Nanobody design against an ArsR-type helix-turn-helix protein

The site on this target, an HTH arsR-type domain-containing protein from candidate-phyla bacteria, poses a problem of mixed chemistry. Its largely helical surface sets lysines and glutamates beside nonpolar side chains, so a binder has to cover the greasy parts without leaving buried charges unpaired. All structures and outcomes described here were computed, and none came from an assay.

Target sequence: MMIDMFKALAEENRLKIVELLSKGSLCVCEIEKKVKLPQNLVSHHLGVLKEAGIIENCRCGKNNYYSLNKNGLHNIIKALNKIGGNNEN

Starting nanobody sequence: QVKLEESGGGLVQAGGSLRLSCAASGSISSINDLGWFRQAPGKEREFVADIVSDSGSTYYADSVKGRFTIYRDNYKNTVYLQMNSLKPEDTAVYYCNALVLALLRFYWGQGTQVTVSS

Numbering runs sequentially along each chain and follows no antibody scheme. In the starting model, the binder's D33 and D50 formed salt bridges with target K70, while its F37, F106 and W108 lay against target H74. Each mutant was built on the current lead, the best design up to that point, and compared with it.

Introducing V52S into CDR2 was predicted to lower binding. The valine had rested against target K23, and with serine there was no reliable model of the complex. Losing nonpolar contact with the lysine's carbon chain may have mattered in this background. The starting design remained the lead.

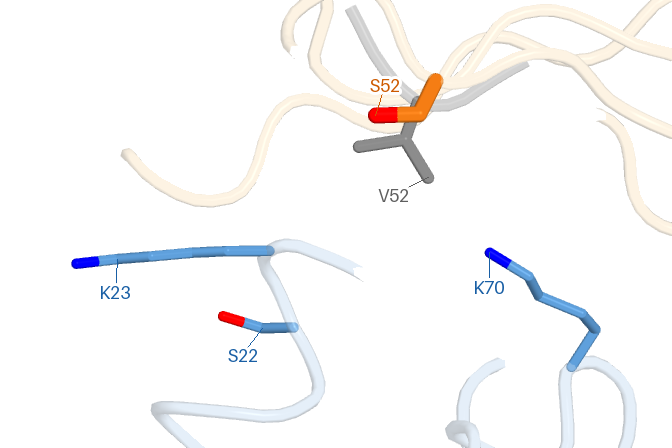
V52S beside target S22, K23 and K70, with the old side chain in gray, the new one in orange and target residues in blue. Here and below, any dashes link polar atoms that lie close in one sampled model; only those that persist from model to model count as bonds in the text.

For Y59F in CDR2 with L104S in CDR3, the computed binding verdict was much worse. Y59 had hydrogen-bonded to the backbone of target S25 and lain against S25, S67 and K70, while L104 grazed target I77, L80 and N81. The pair removed a hydroxyl from one loop and a nonpolar side chain from the other. No dependable pose emerged, and the blame could not be divided.

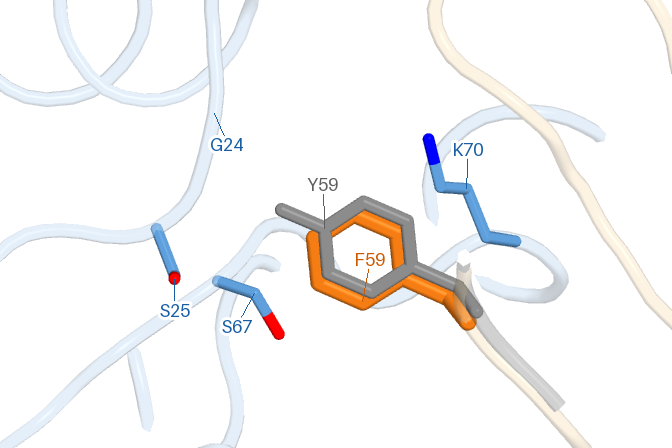
Y59F overlaid on the earlier pose, with target G24, S25, S67 and K70.

With Y59W and F106S in the binder, predicted affinity fell. Tryptophan covered target S22, G24, S67 and K70 but lacked the tyrosine's bond to S25. In CDR3, serine gave up the phenylalanine's packing against target H74 and I77, and the binder's W108 lost a hydrogen bond to the backbone of target N89. Either edit could have been responsible.

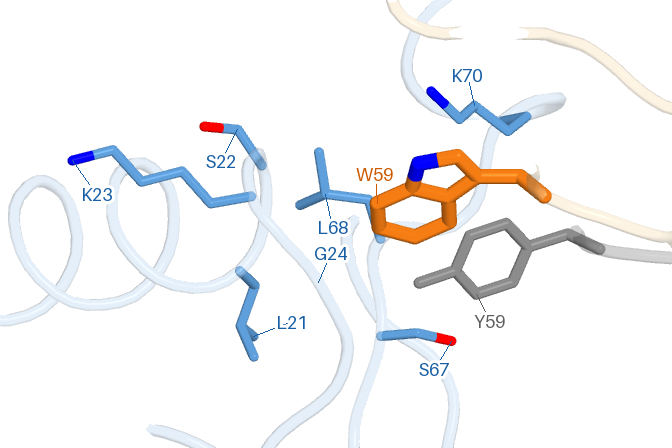
Y59W among target S22, G24, S67 and K70.

Introducing L99W into CDR3 was predicted to lower binding sharply. Leucine had only brushed target L73 and I77, and the mutant could not be placed with confidence. The indole may have been too bulky for the space beside that helix.

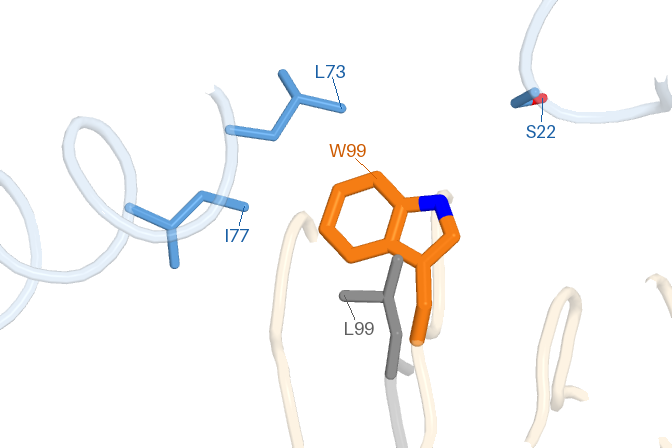
L99W near target S22, L73 and I77.

For Y59H, the modelled verdict was greatly improved binding. Histidine hydrogen-bonded to target S25 and stayed against S67 but, unlike tyrosine, did not pack on K70. The binder's L99 and F106 now met K70, D50 stopped packing against it, and V52 reached target G24. The smaller polar ring may have let the whole interface settle differently. This mutant became the current lead.

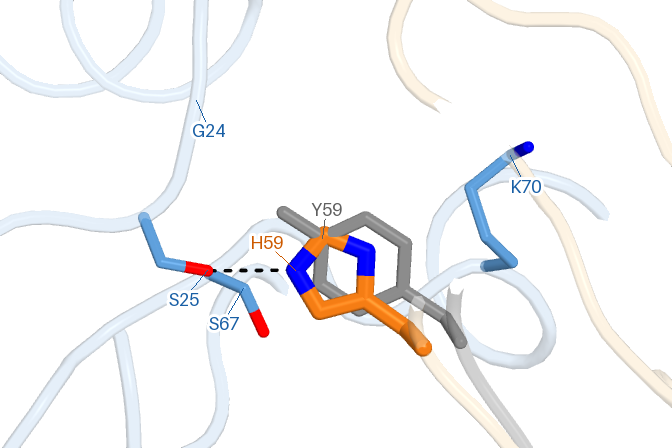
Y59H with target G24, S25, S67 and K70.

When the binder also carried D33L in CDR1 and V52S, predicted affinity rose. Position 33 traded its salt bridge with target K70 for packing against K70 and S22, while S52 kept only a light touch on S22 and K23 where valine had pressed on K23 and G24. The binder's D54 gained a salt bridge with K23, and L101 settled against target V18 and E19, although L99 and F106 left K70 and L104 eased off I77. A lysine offers a nonpolar stem as well as a charge, which plausibly suited leucine. V52S alone had hurt the starting design, but D33L was never tried alone, so the gain belonged to the pair. Both edits joined Y59H in the current lead.

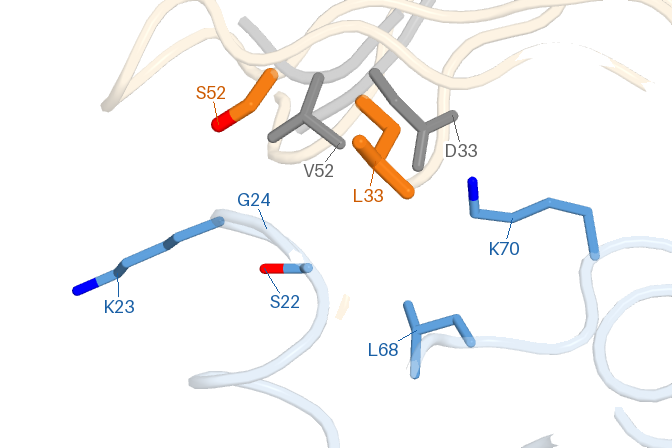
D33L and V52S with target S22, K23, G24 and K70.

Introducing L104I was predicted to leave binding essentially intact. Isoleucine packed against target I77, which leucine had only skimmed, but the closer contact between similar side chains brought no clear benefit. The lead kept L104.

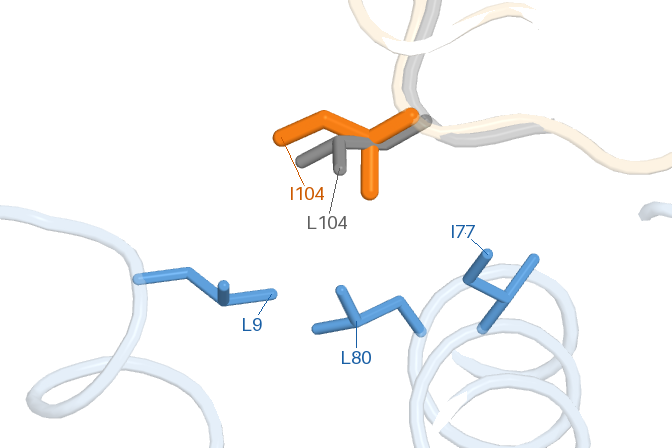
L104I near target L9, I77 and L80.

The computed verdict on L101S in CDR3 was much weaker binding. Leucine had covered target V18 and E19, whereas serine hydrogen-bonded to S22. The binder's S52, S57 and H59 also gained hydrogen bonds, but D54 lost its salt bridge with target K23 and S55 its bond to that residue's backbone. The new polar contacts apparently could not replace the nonpolar cover and the original hold on K23. The edit was dropped.

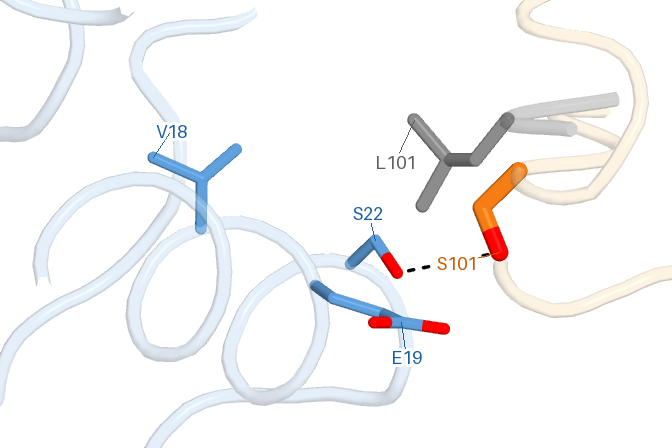
L101S with target V18, E19 and S22.

With S52R and F106L in the binder, expected affinity fell steeply. S52 had sat lightly by target S22 and K23, and F106 had spanned L73, H74 and I77. No credible pose was found. Arginine beside K23 could have caused crowding or repulsion, and leucine could have covered the helix less well, but the two effects were not separated.

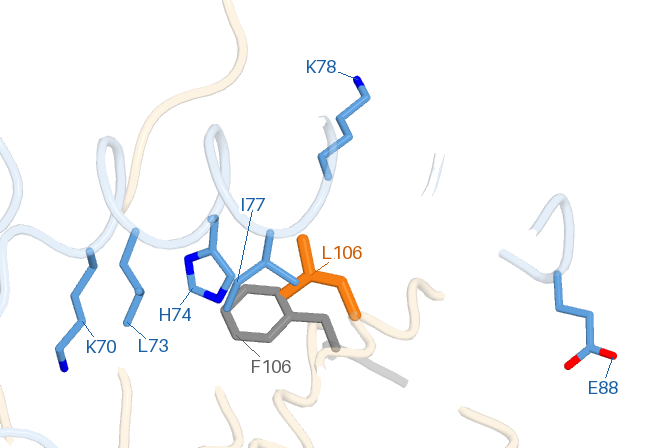
F106L with target K70, L73, H74 and I77.

Introducing L99R with L101I was predicted to lower binding greatly, and the complex could not be modelled reliably. Arginine put a charge where L99 had grazed the nonpolar target residues L73 and I77, and isoleucine changed the branching of the side chain that had covered V18 and E19. Trouble at 99 would fit the L99W result, though L101I may also have contributed.

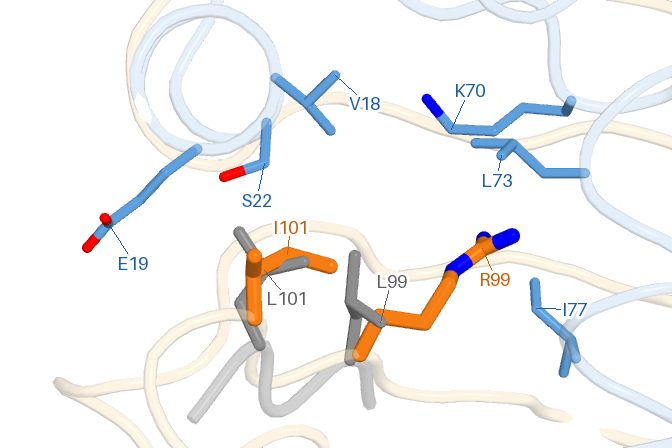
L99R and L101I with target V18, E19, L73 and I77.

For S52G, the predicted verdict was worse binding. Glycine made no lasting contact where serine had brushed target S22 and K23, and the binder's D54 lost both its packing and its salt bridge with K23. A more flexible CDR2 may have held that aspartate less firmly. Serine stayed.

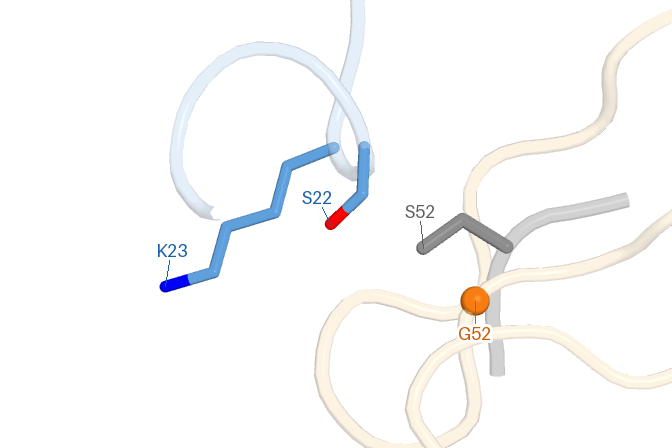
S52G beside target S22 and K23.

With L104P in the binder, modelled affinity dropped sharply and no trustworthy pose remained. The leucine's faint contact with target I77 did not explain so large a loss. Proline restricts the backbone and may have distorted CDR3.

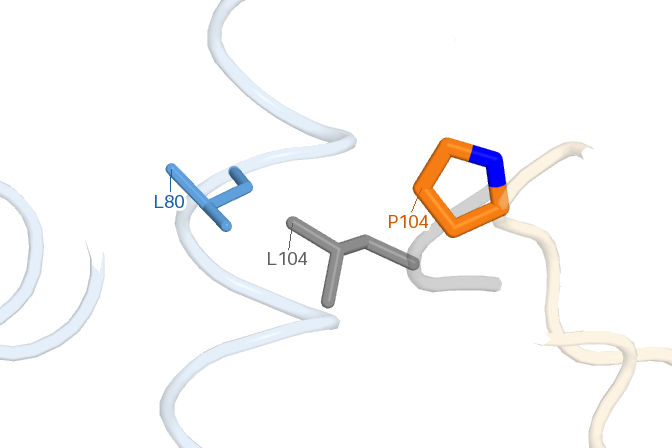
L104P overlaid on the earlier pose, near target L80.

Introducing S52V with D54E was predicted to lower binding. Valine again packed against target K23, and glutamate kept the aspartate's packing and salt bridge there, but the binder's S55 lost its hydrogen bond to the K23 backbone. One or both of the larger side chains may have shifted the loop. Neither edit was kept.

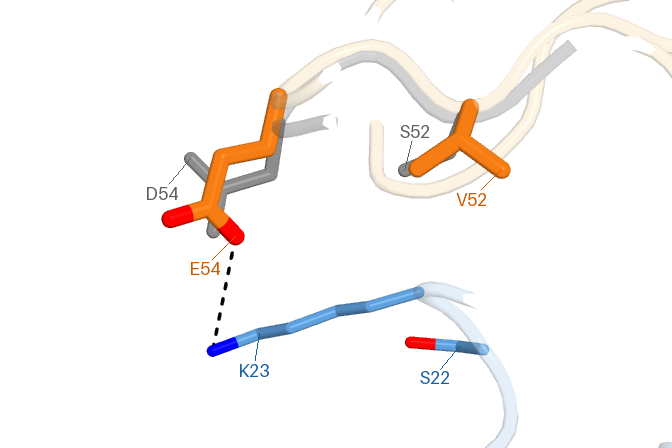
S52V and D54E with target S22 and K23.

The computed verdict on the reversion H59Y was steady binding. In the current lead, histidine only brushed target E56, S67, L68 and K70, while tyrosine hydrogen-bonded to E56 and lay against S67. The earlier advantage of histidine thus seemed to depend on the background, fading once positions 33 and 52 had changed. The lead kept H59.

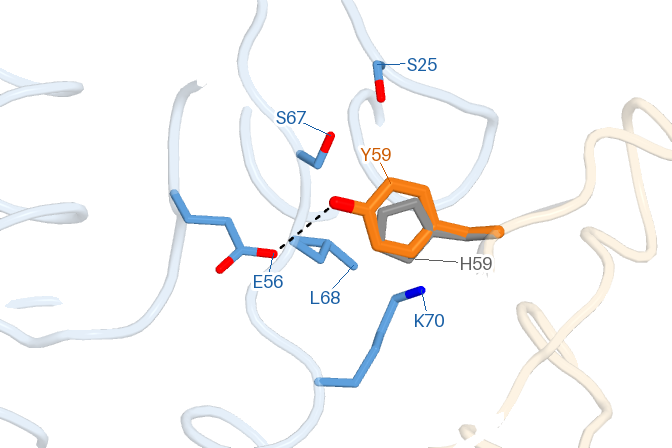
H59Y with target E56, S67, L68 and K70.

When the binder carried L101G and F106Y, predicted affinity fell a long way. Tyrosine preserved the packing on target L73, H74 and I77 and added a hydrogen bond to the K70 backbone, but glycine left V18 and E19 uncovered. Despite some new contacts elsewhere, the binder's L33, R45 and D54 stopped packing against target K70, H74 and K23, respectively. The resemblance to L101S suggested a problem at 101, without clearing F106Y.

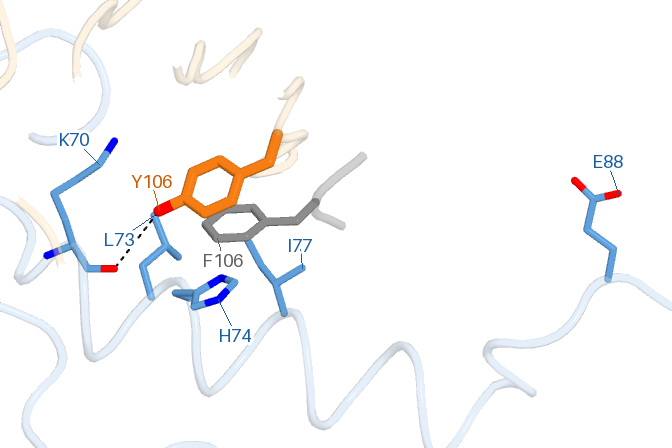
F106Y with target K70, L73, H74 and I77.

Introducing L33I with S57G was predicted to lower binding. Isoleucine still met target S22 but no longer K70, and glycine gave up the serine's slight contact with K23 and G24. The binder's L104 gained packing against target I77 and L80, which did not compensate. Reduced cover on K70 or a looser CDR2 could each have accounted for the loss.

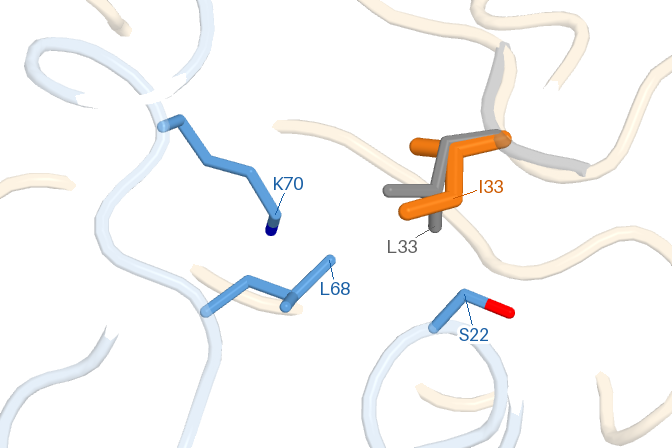
L33I with target S22, L68 and K70.

The best design overall carried D33L, V52S and Y59H. It was predicted to bind far better than the start, with a confidently modelled interface.

Final nanobody sequence: QVKLEESGGGLVQAGGSLRLSCAASGSISSINLLGWFRQAPGKEREFVADISSDSGSTHYADSVKGRFTIYRDNYKNTVYLQMNSLKPEDTAVYYCNALVLALLRFYWGQGTQVTVSS

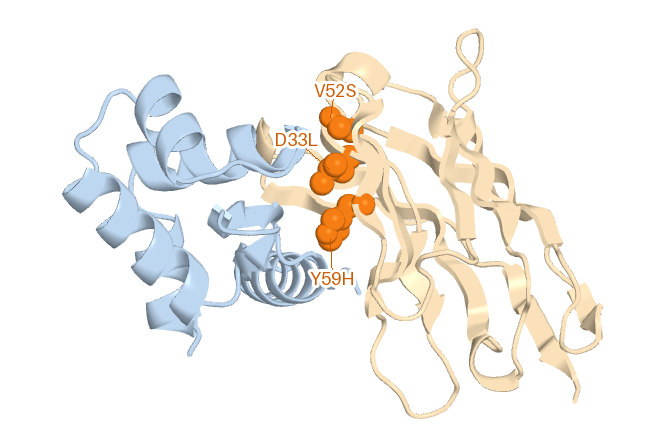
The final complex, with the target in pale blue, the binder in pale orange and side chains that differ from the start as orange spheres.

For this target, the predictions favored a binder that engaged both key lysines and covered the neighboring helices. Target K70 was held by a salt bridge from the binder's D50 and by packing from L33, F37 and F47. Target K23 paired with the acidic D54 and took a backbone hydrogen bond from S55, with a small serine preferred at 52 in the final background. Leucine at binder position 101 covered target V18 and E19, and the aromatic F106 spanned L73, H74 and I77, with framework F37, R45 and W108 also against H74. In that setting, position 59 accepted histidine or tyrosine, and 104 accepted leucine or isoleucine.

The predictions argued against shrinking 101, enlarging 99, or putting glycine at 52 or proline at 104. Arginine at 52 or 99 and smaller side chains at 106 appeared only in losing pairs, so they were suspect on weaker evidence. New hydrogen bonds did not rescue the modelled binding when cover on target V18 and E19 was lost.